Side-chain swaps in a nanobody against an ImmA/IrrE family metallo-endopeptidase

The target was an ImmA/IrrE family metallo-endopeptidase from Cyanophyceae, possibly one domain of it.

Target sequence: MEWQAQYFASCLLMPKHILEEKRYKYDLTNWKDLYKMKDEFGVTISNLVHRLKSLNWIVHDPNSKQIYLGEAVPSRKKE

Starting nanobody, numbered sequentially along the chain: QVQLQESGGGLVQAGGSLRLSCAASGSIISSNPNGWYRQAPGKEREFVAAIESDGFTLYADSVKGRFTISRDNAKNTVYLQMNSLKPEDTAVYYCAVYDIYGTDRDYWGQGTQVTVSS

In silico complex, binder last:
């Protein structure tokens, strides 16, 4: 896998419906959980983060160096 | 521009140890997620270990208890201490930094070969 193709390939490697099925298992603002989640897809950490940002599930703040949930993030399934 | 250089690979007997180093230009190591990946011949690249900006560490299950990732921010260097090496650990090891708070891009080293003989 070549990093320069990451943007176009990310939708094929990380389909939205599969991401939604896995959403409840992970805290998307937590790096440990993001690393675990990216392993389920066999991608790099940047592949996952770019995909989640493109879906508006997360945003990042370079000043505070934190990741926040975005407005489009699905609620966690539990009930 | 960010450049990463791995070192410390080589040939070692099973049960032995190696320490890999990844030196970066600039301060990218201290501010961003850092990780090690490996690729064996004929296999896909796999995750090995990560250390994030808080110092929190994570390992692939296949290396837990044997490998330790660490960071020296003053030297802008990440290390992978590999103990109890097995032939299955034979691979090219790459360090990577995701510069999320700068360019938002991955940076990869050129790789260092680790060969574990039985």
């Amino acid at each position: 896998m070549e990093w320069q193709a990451q943007y176009f390939a990310s939708c094929l490697l990380m389909p939205k419906h599969i991401l939604e099925e896995k959403r409840y298992k992970y805290d998307l603002t937590n790096w440990k959980d993001l690393y675990k989640m990216k392993d389920e897809f066999g991608v790099t950490i940047s592949n996952l983060v770019h995909r989640l940002k493109s879906l508006n599930w997360i945003v990042h703040d370079p000043n505070s160096k934190q990741i926040y949930l975005g407005e489009a993030v699905p609620s966690r399934k539990k009930e | 521009q960010v450049q990463l250089q791995e070192s410390g690979g080589g040939l070692v007997q099973a049960g032995g140890s190696l320490r890999l180093s990844c030196a970066a230009s600039g301060s990218i190591i201290s501010s961003n997620p850092n990780g090690w990946y490996r690729q064996a011949p004929g296999k896909e690249r796999e995750f090995v270990a990560a250390i994030e900006s808080d110092g929190f560490t994570l390992y692939a299950d296949s290396v837990k208890g044997r490998f330790t990732i660490s960071r020296d921010n003053a030297k802008n260097t990440v290390y992978l201490q590999m103990n109890s090496l097995k032939p299955e650990d034979t691979a090219v090891y790459y360090c990577a930094v995701y510069d999320i708070y700068g360019t938002d891009r991955d940076y990869w080293g050129q790789g260092t070969q680790v060969t574990v003989s039985s």

Every structure and binding effect described here was computed, and nothing was measured.

Trial 1. The swap p.Tyr101Ser, in the binder's CDR3, ranked about level with the starting design, which remained the current lead. Tyrosine had rested against target His60, Pro62 and Lys65 and hydrogen-bonded to the Lys65 backbone. Serine only grazed His60 and Pro62, so the tyrosine's contacts apparently added little.

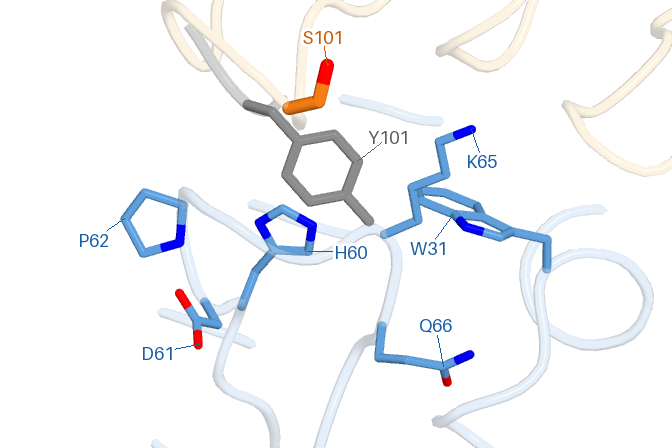
The p.Tyr101Ser swap near target His60, Pro62 and Lys65, with the old side chain gray, the new one orange and target residues blue. In every panel, a dashed line is a polar contact in that particular model; the description keeps to bonds found in a majority of the models.

Trial 2. With p.Asp104Gly, also in CDR3, the design ranked worse and was dropped. Aspartate had made a salt bridge with target Lys53 and hydrogen-bonded to His50 through both side chain and backbone. The variant could not be placed reliably, perhaps because glycine removes the charge and loosens the loop.

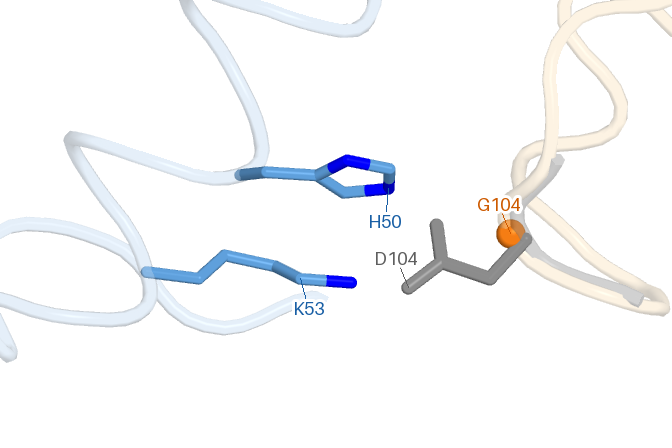
The p.Asp104Gly variant, laid onto the earlier pose, near target His50 and Lys53.

Trial 3. The CDR2 swap p.Ala50Thr was expected to hurt and was not kept. Alanine's methyl group had sat against Tyr35 in a target helix. With threonine the binding geometry became uncertain; a branched, polar side chain may not have fitted so close to the ring.

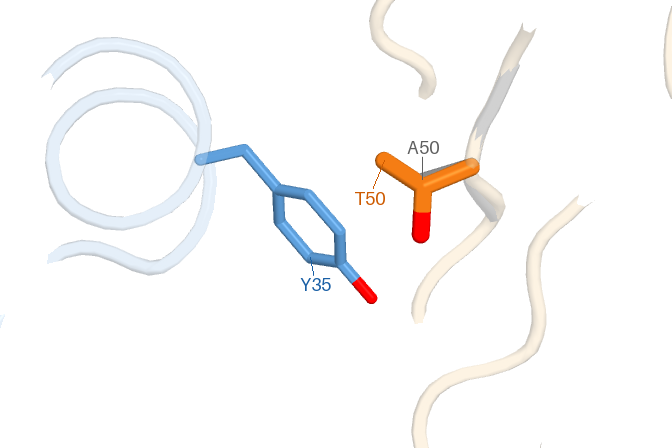
The p.Ala50Thr variant, laid onto the earlier pose, beside target Tyr35.

Trial 4. After p.Glu52Leu in CDR2, the modelled interface improved, and this design became the current lead. Glutamate had touched target Trp31, whereas leucine reached both Trp31 and Tyr35. Binder Tyr37 also gained a hydrogen bond to the backbone of target Ile45. A hydrocarbon side chain plausibly suited the aromatic patch better than a carboxylate, which is costly to strip of water.

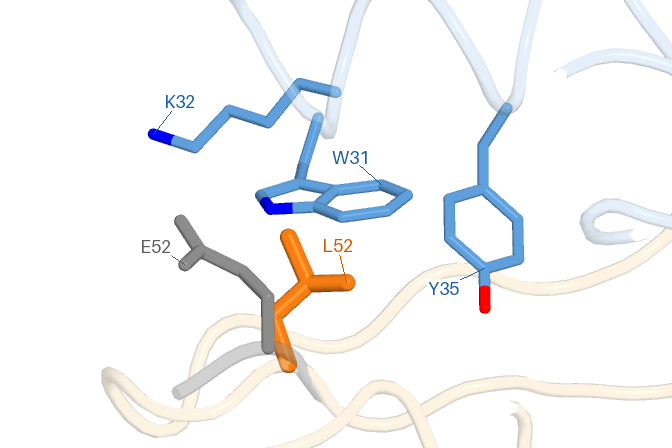
The p.Glu52Leu swap beside target Trp31, Lys32 and Tyr35.

Trial 5. The design with p.Tyr98Trp, in CDR3, ranked far worse and was discarded. Tyrosine had nestled among target Trp31, Ile45, Ser46, Val49 and His50, hydrogen-bonding to the histidine. No dependable arrangement emerged with tryptophan, whose wider ring lacks the hydroxyl and may have overfilled the site.

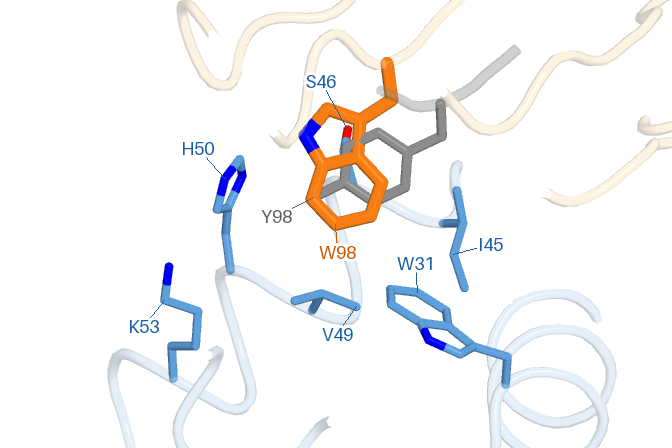
The p.Tyr98Trp swap among target Trp31, Ile45, Ser46, Val49 and His50.

Trial 6. The swap p.Tyr101Trp was expected to help and joined Leu52 in the current lead. In the preceding lead, tyrosine had touched target Lys65 and Gln66 and hydrogen-bonded to Trp31 and the Lys65 backbone. Tryptophan gave up those bonds but spread across His60, Asp61, Pro62, Lys65 and Gln66. The broader coverage probably outweighed the loss.

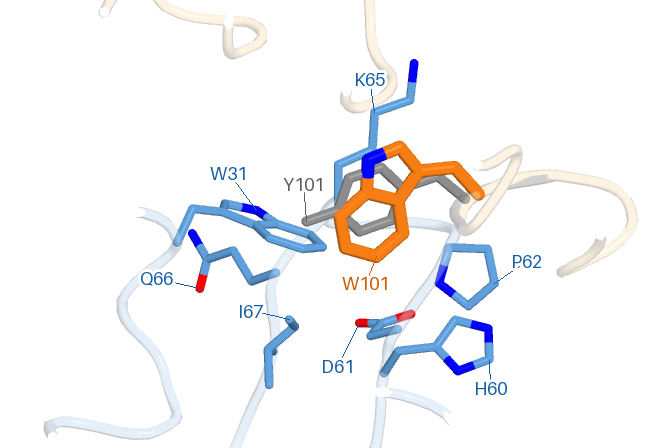
The p.Tyr101Trp swap near target His60, Asp61, Pro62, Lys65 and Gln66.

Trial 7. With p.Ile100His in CDR3, the modelled interface deteriorated sharply, and isoleucine stayed. It had fitted against target Trp31, His60 and Ile67, with a backbone hydrogen bond to His60. Histidine lost both that bond and the Ile67 contact, suggesting that a flat, polar ring was a poor match for this largely hydrophobic spot.

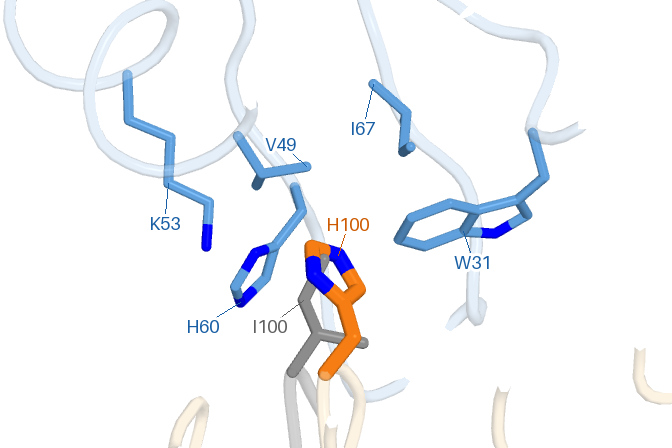
The p.Ile100His swap among target Trp31, His60 and Ile67.

Trial 8. The CDR3 swap p.Asp106Gly was expected to hurt badly and was rejected. Aspartate had touched and hydrogen-bonded to Ser46 in a target helix. Glycine has no side chain to make that bond, and the variant's position on the target became doubtful. Added loop flexibility may also have contributed.

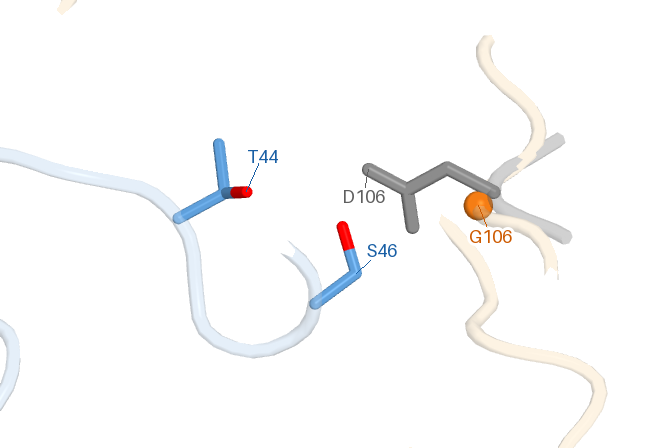
The p.Asp106Gly variant, laid onto the earlier pose, near target Thr44 and Ser46.

Trial 9. The swap p.Trp101Phe ranked far worse, so the binder kept Trp101. Phenylalanine still met target His60, Lys65 and Gln66 but no longer reached Asp61 or Pro62. Lost coverage could not readily explain so large a drop, since the much smaller serine had matched tyrosine in the starting design.

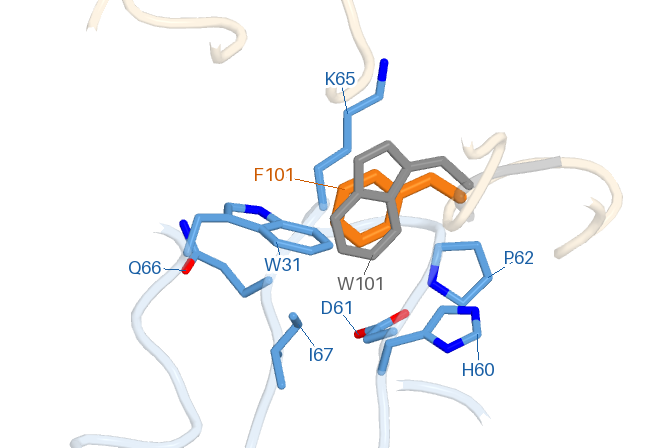
The p.Trp101Phe swap near target His60, Asp61, Pro62, Lys65 and Gln66.

Trial 10. Under p.Asp106Leu the modelled interface deteriorated severely, leaving the current lead unchanged. Leucine resembles aspartate in shape but cannot accept a hydrogen bond from target Ser46, and no trustworthy placement was found. Together with the glycine result, this suggested that the position needed polar chemistry rather than bulk alone.

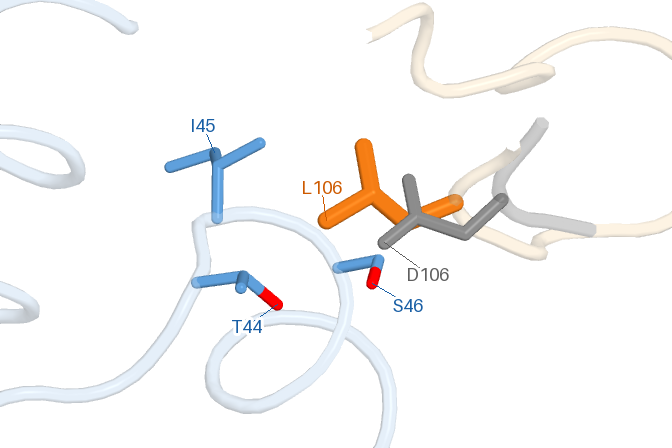
The p.Asp106Leu variant, laid onto the earlier pose, near target Thr44, Ile45 and Ser46.

Trial 11. The swap p.Asp104Glu ranked worse and was set aside. Glutamate preserved the salt bridge to target Lys53 and the backbone bond to His50, but its side chain now touched and hydrogen-bonded to His60 instead of bonding to His50. Binder Tyr98 also lost its bond to His50. The extra methylene seemed to upset this network despite the conserved charge.

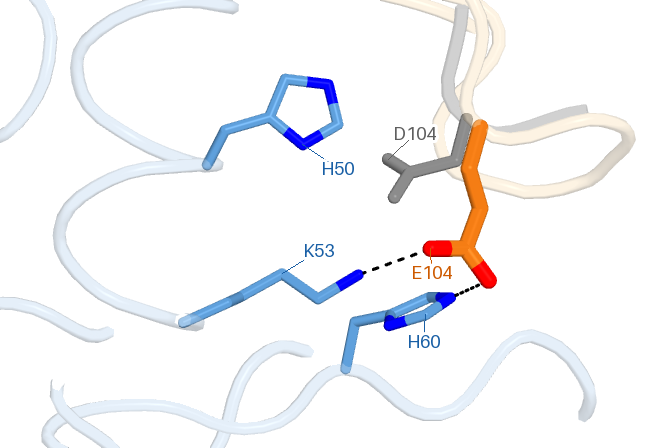
The p.Asp104Glu swap among target His50, Lys53 and His60.

Trial 12. With p.Leu58Trp in CDR2, the design ranked better and took over as the current lead. Leucine had touched only target Tyr35. Tryptophan lay along the helix against Lys32, Tyr35 and Lys36 and hydrogen-bonded to Asp39, although binder Pro33 lost contact with Tyr35. A ring able both to cover surface and to donate a hydrogen bond probably accounted for the gain.

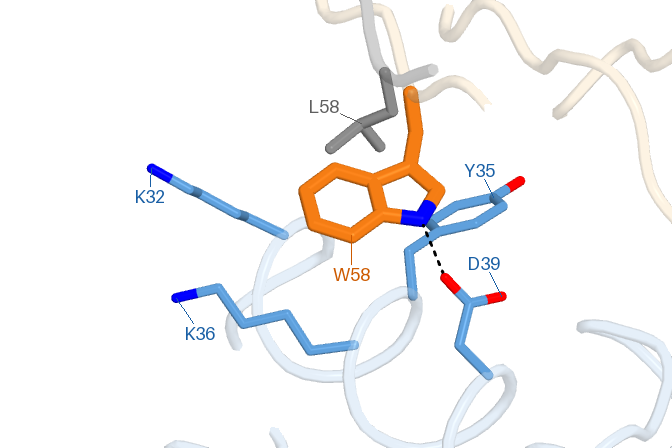
The p.Leu58Trp swap along target Lys32, Tyr35, Lys36 and Asp39.

Trial 13. The swap p.Leu52Phe was expected to hurt, and leucine was retained. Where leucine had bridged target Trp31 and Tyr35, phenylalanine met only Trp31, and binder Trp58 lost touch with target Lys32. The larger, rigid ring may have fitted less well and disturbed its neighbour.

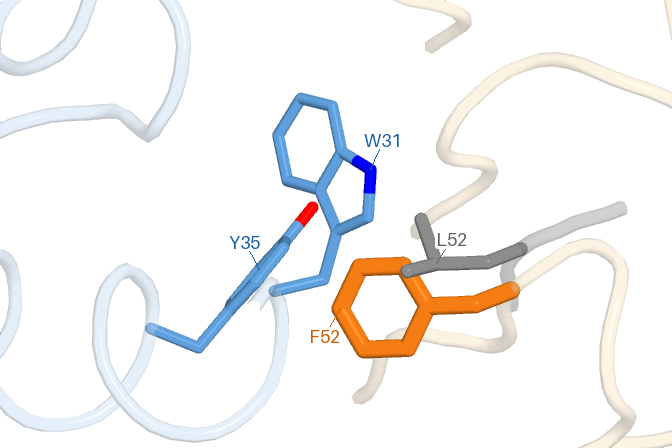
The p.Leu52Phe swap beside target Trp31 and Tyr35.

Trial 14. The CDR2 swap p.Phe56Gln was expected to make little difference and was not carried forward. Glutamine kept phenylalanine's contact with target Lys32 and added a hydrogen bond to it. Binder Leu52 also reached Lys32, while binder Ser53 and Asp54 met target Trp31. These additions brought no clear benefit, and the position seemed to tolerate either chemistry.

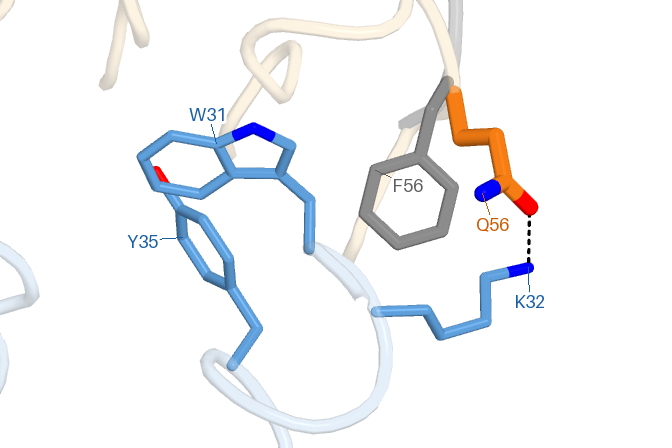
The p.Phe56Gln swap near target Trp31, Lys32 and Tyr35.

Trial 15. The modelled interface deteriorated with p.Ile100Val, which was not adopted. Valine kept the contact with target Trp31 and the backbone bond to His60, but no longer nestled against His60 or Ile67. Binder Trp101 gained contact with target Trp31, while binder Trp58 lost target Lys32. As with histidine, failure to reach Ile67 may have mattered.

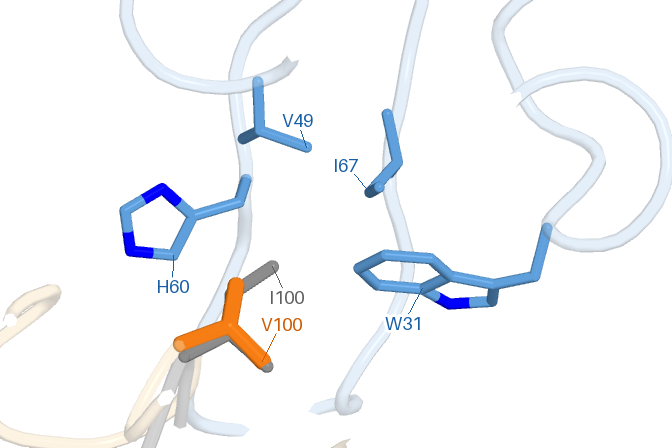
The p.Ile100Val swap among target Trp31, His60 and Ile67.

Trial 16. The design with p.Trp58His ranked about even with the current lead, which kept its tryptophan. Histidine touched target Tyr35 and Asp39 and preserved the hydrogen bond to Asp39, but left Lys32 and Lys36. This suggested that the bond, which leucine could not make, counted for more than covering the lysines.

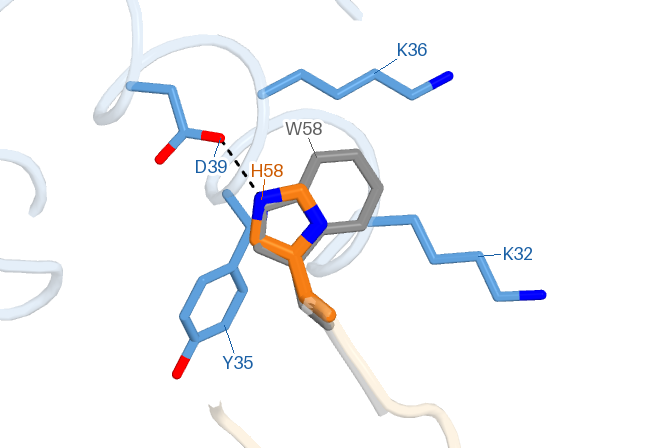
The p.Trp58His swap along target Lys32, Tyr35, Lys36 and Asp39.

Trial 17. The swap p.Tyr98Arg was expected to hurt greatly and was discarded. Tyrosine had lain against target Ile45, Ser46, Val49 and His50, with a hydrogen bond to His50. Arginine left the binder without a credible placement. Its charge may have been unwelcome beside nonpolar residues and, like tryptophan, it probably could not reproduce tyrosine's fit.

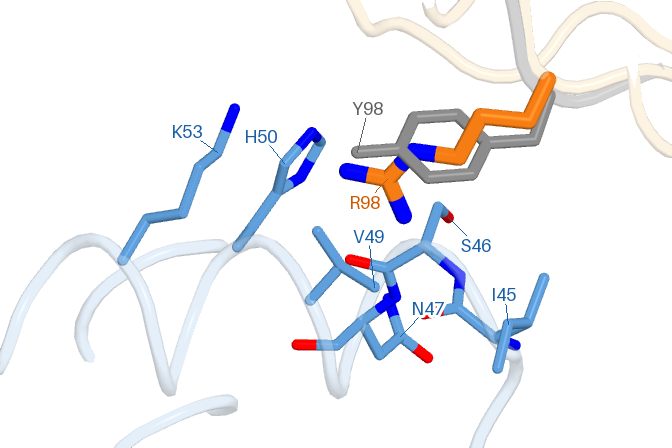
The p.Tyr98Arg variant, laid onto the earlier pose, among target Ile45, Ser46, Val49 and His50.

Trial 18. With p.Asp104His the design ranked far worse, and aspartate stayed. Histidine kept the backbone bond to target His50 but, like glutamate, turned its side chain to touch and hydrogen-bond to His60, while binder Tyr98 again lost its bond to His50. The salt bridge to target Lys53 also disappeared, which may explain the steeper decline.

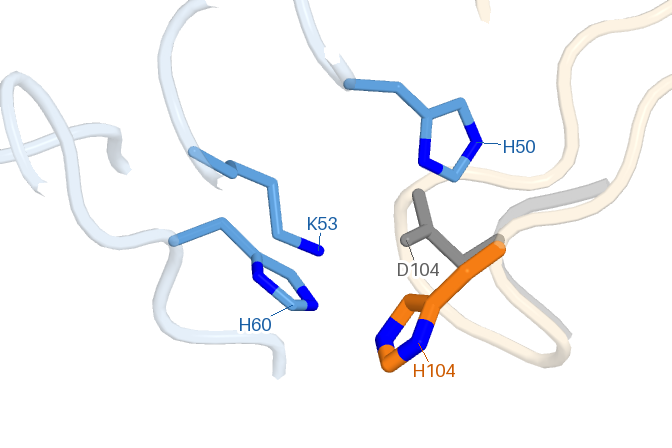
The p.Asp104His swap among target His50, Lys53 and His60.

The best design overall carried p.Glu52Leu/p.Leu58Trp/p.Tyr101Trp. It ranked far better than the starting nanobody, although confidence in its predicted interface was only moderate.

Final sequence: QVQLQESGGGLVQAGGSLRLSCAASGSIISSNPNGWYRQAPGKEREFVAAILSDGFTWYADSVKGRFTISRDNAKNTVYLQMNSLKPEDTAVYYCAVYDIWGTDRDYWGQGTQVTVSS

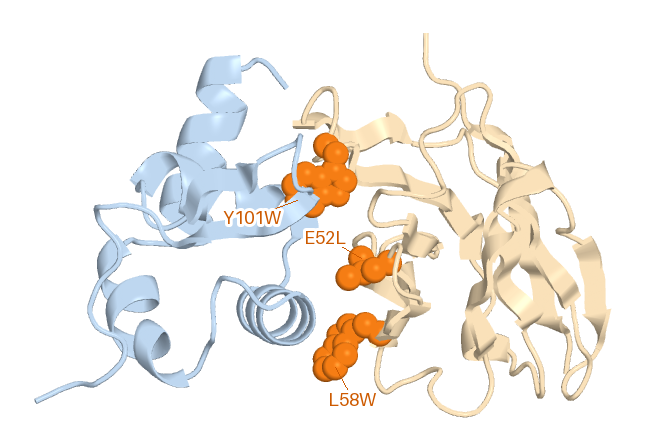
The whole final complex, with the target pale blue, the binder pale orange and the side chains that differ from the start as orange spheres.

In CDR3, the predictions favored a closely fitted core. Binder position 98 did best with tyrosine against target Ile45, Val49 and His50, and position 100 with isoleucine reaching target Trp31, His60 and Ile67. Aspartate was preferred at both 104, for target His50 and Lys53, and 106, for target Ser46. Binder position 101 favored tryptophan's broad ring across target His60, Pro62 and their neighbours.

In CDR2, facing the target helix bearing Trp31 and Tyr35, the predictions favored a small alanine at binder position 50, an aliphatic leucine at 52, and a hydrogen-bonding ring at 58, either tryptophan or histidine, to meet target Asp39. Position 56 accepted phenylalanine or glutamine. The predictions argued against added bulk at 50 or 98, glutamate or phenylalanine at 52, a shorter or polar side chain at 100, phenylalanine at 101, and giving up either aspartate, even for glutamate at 104.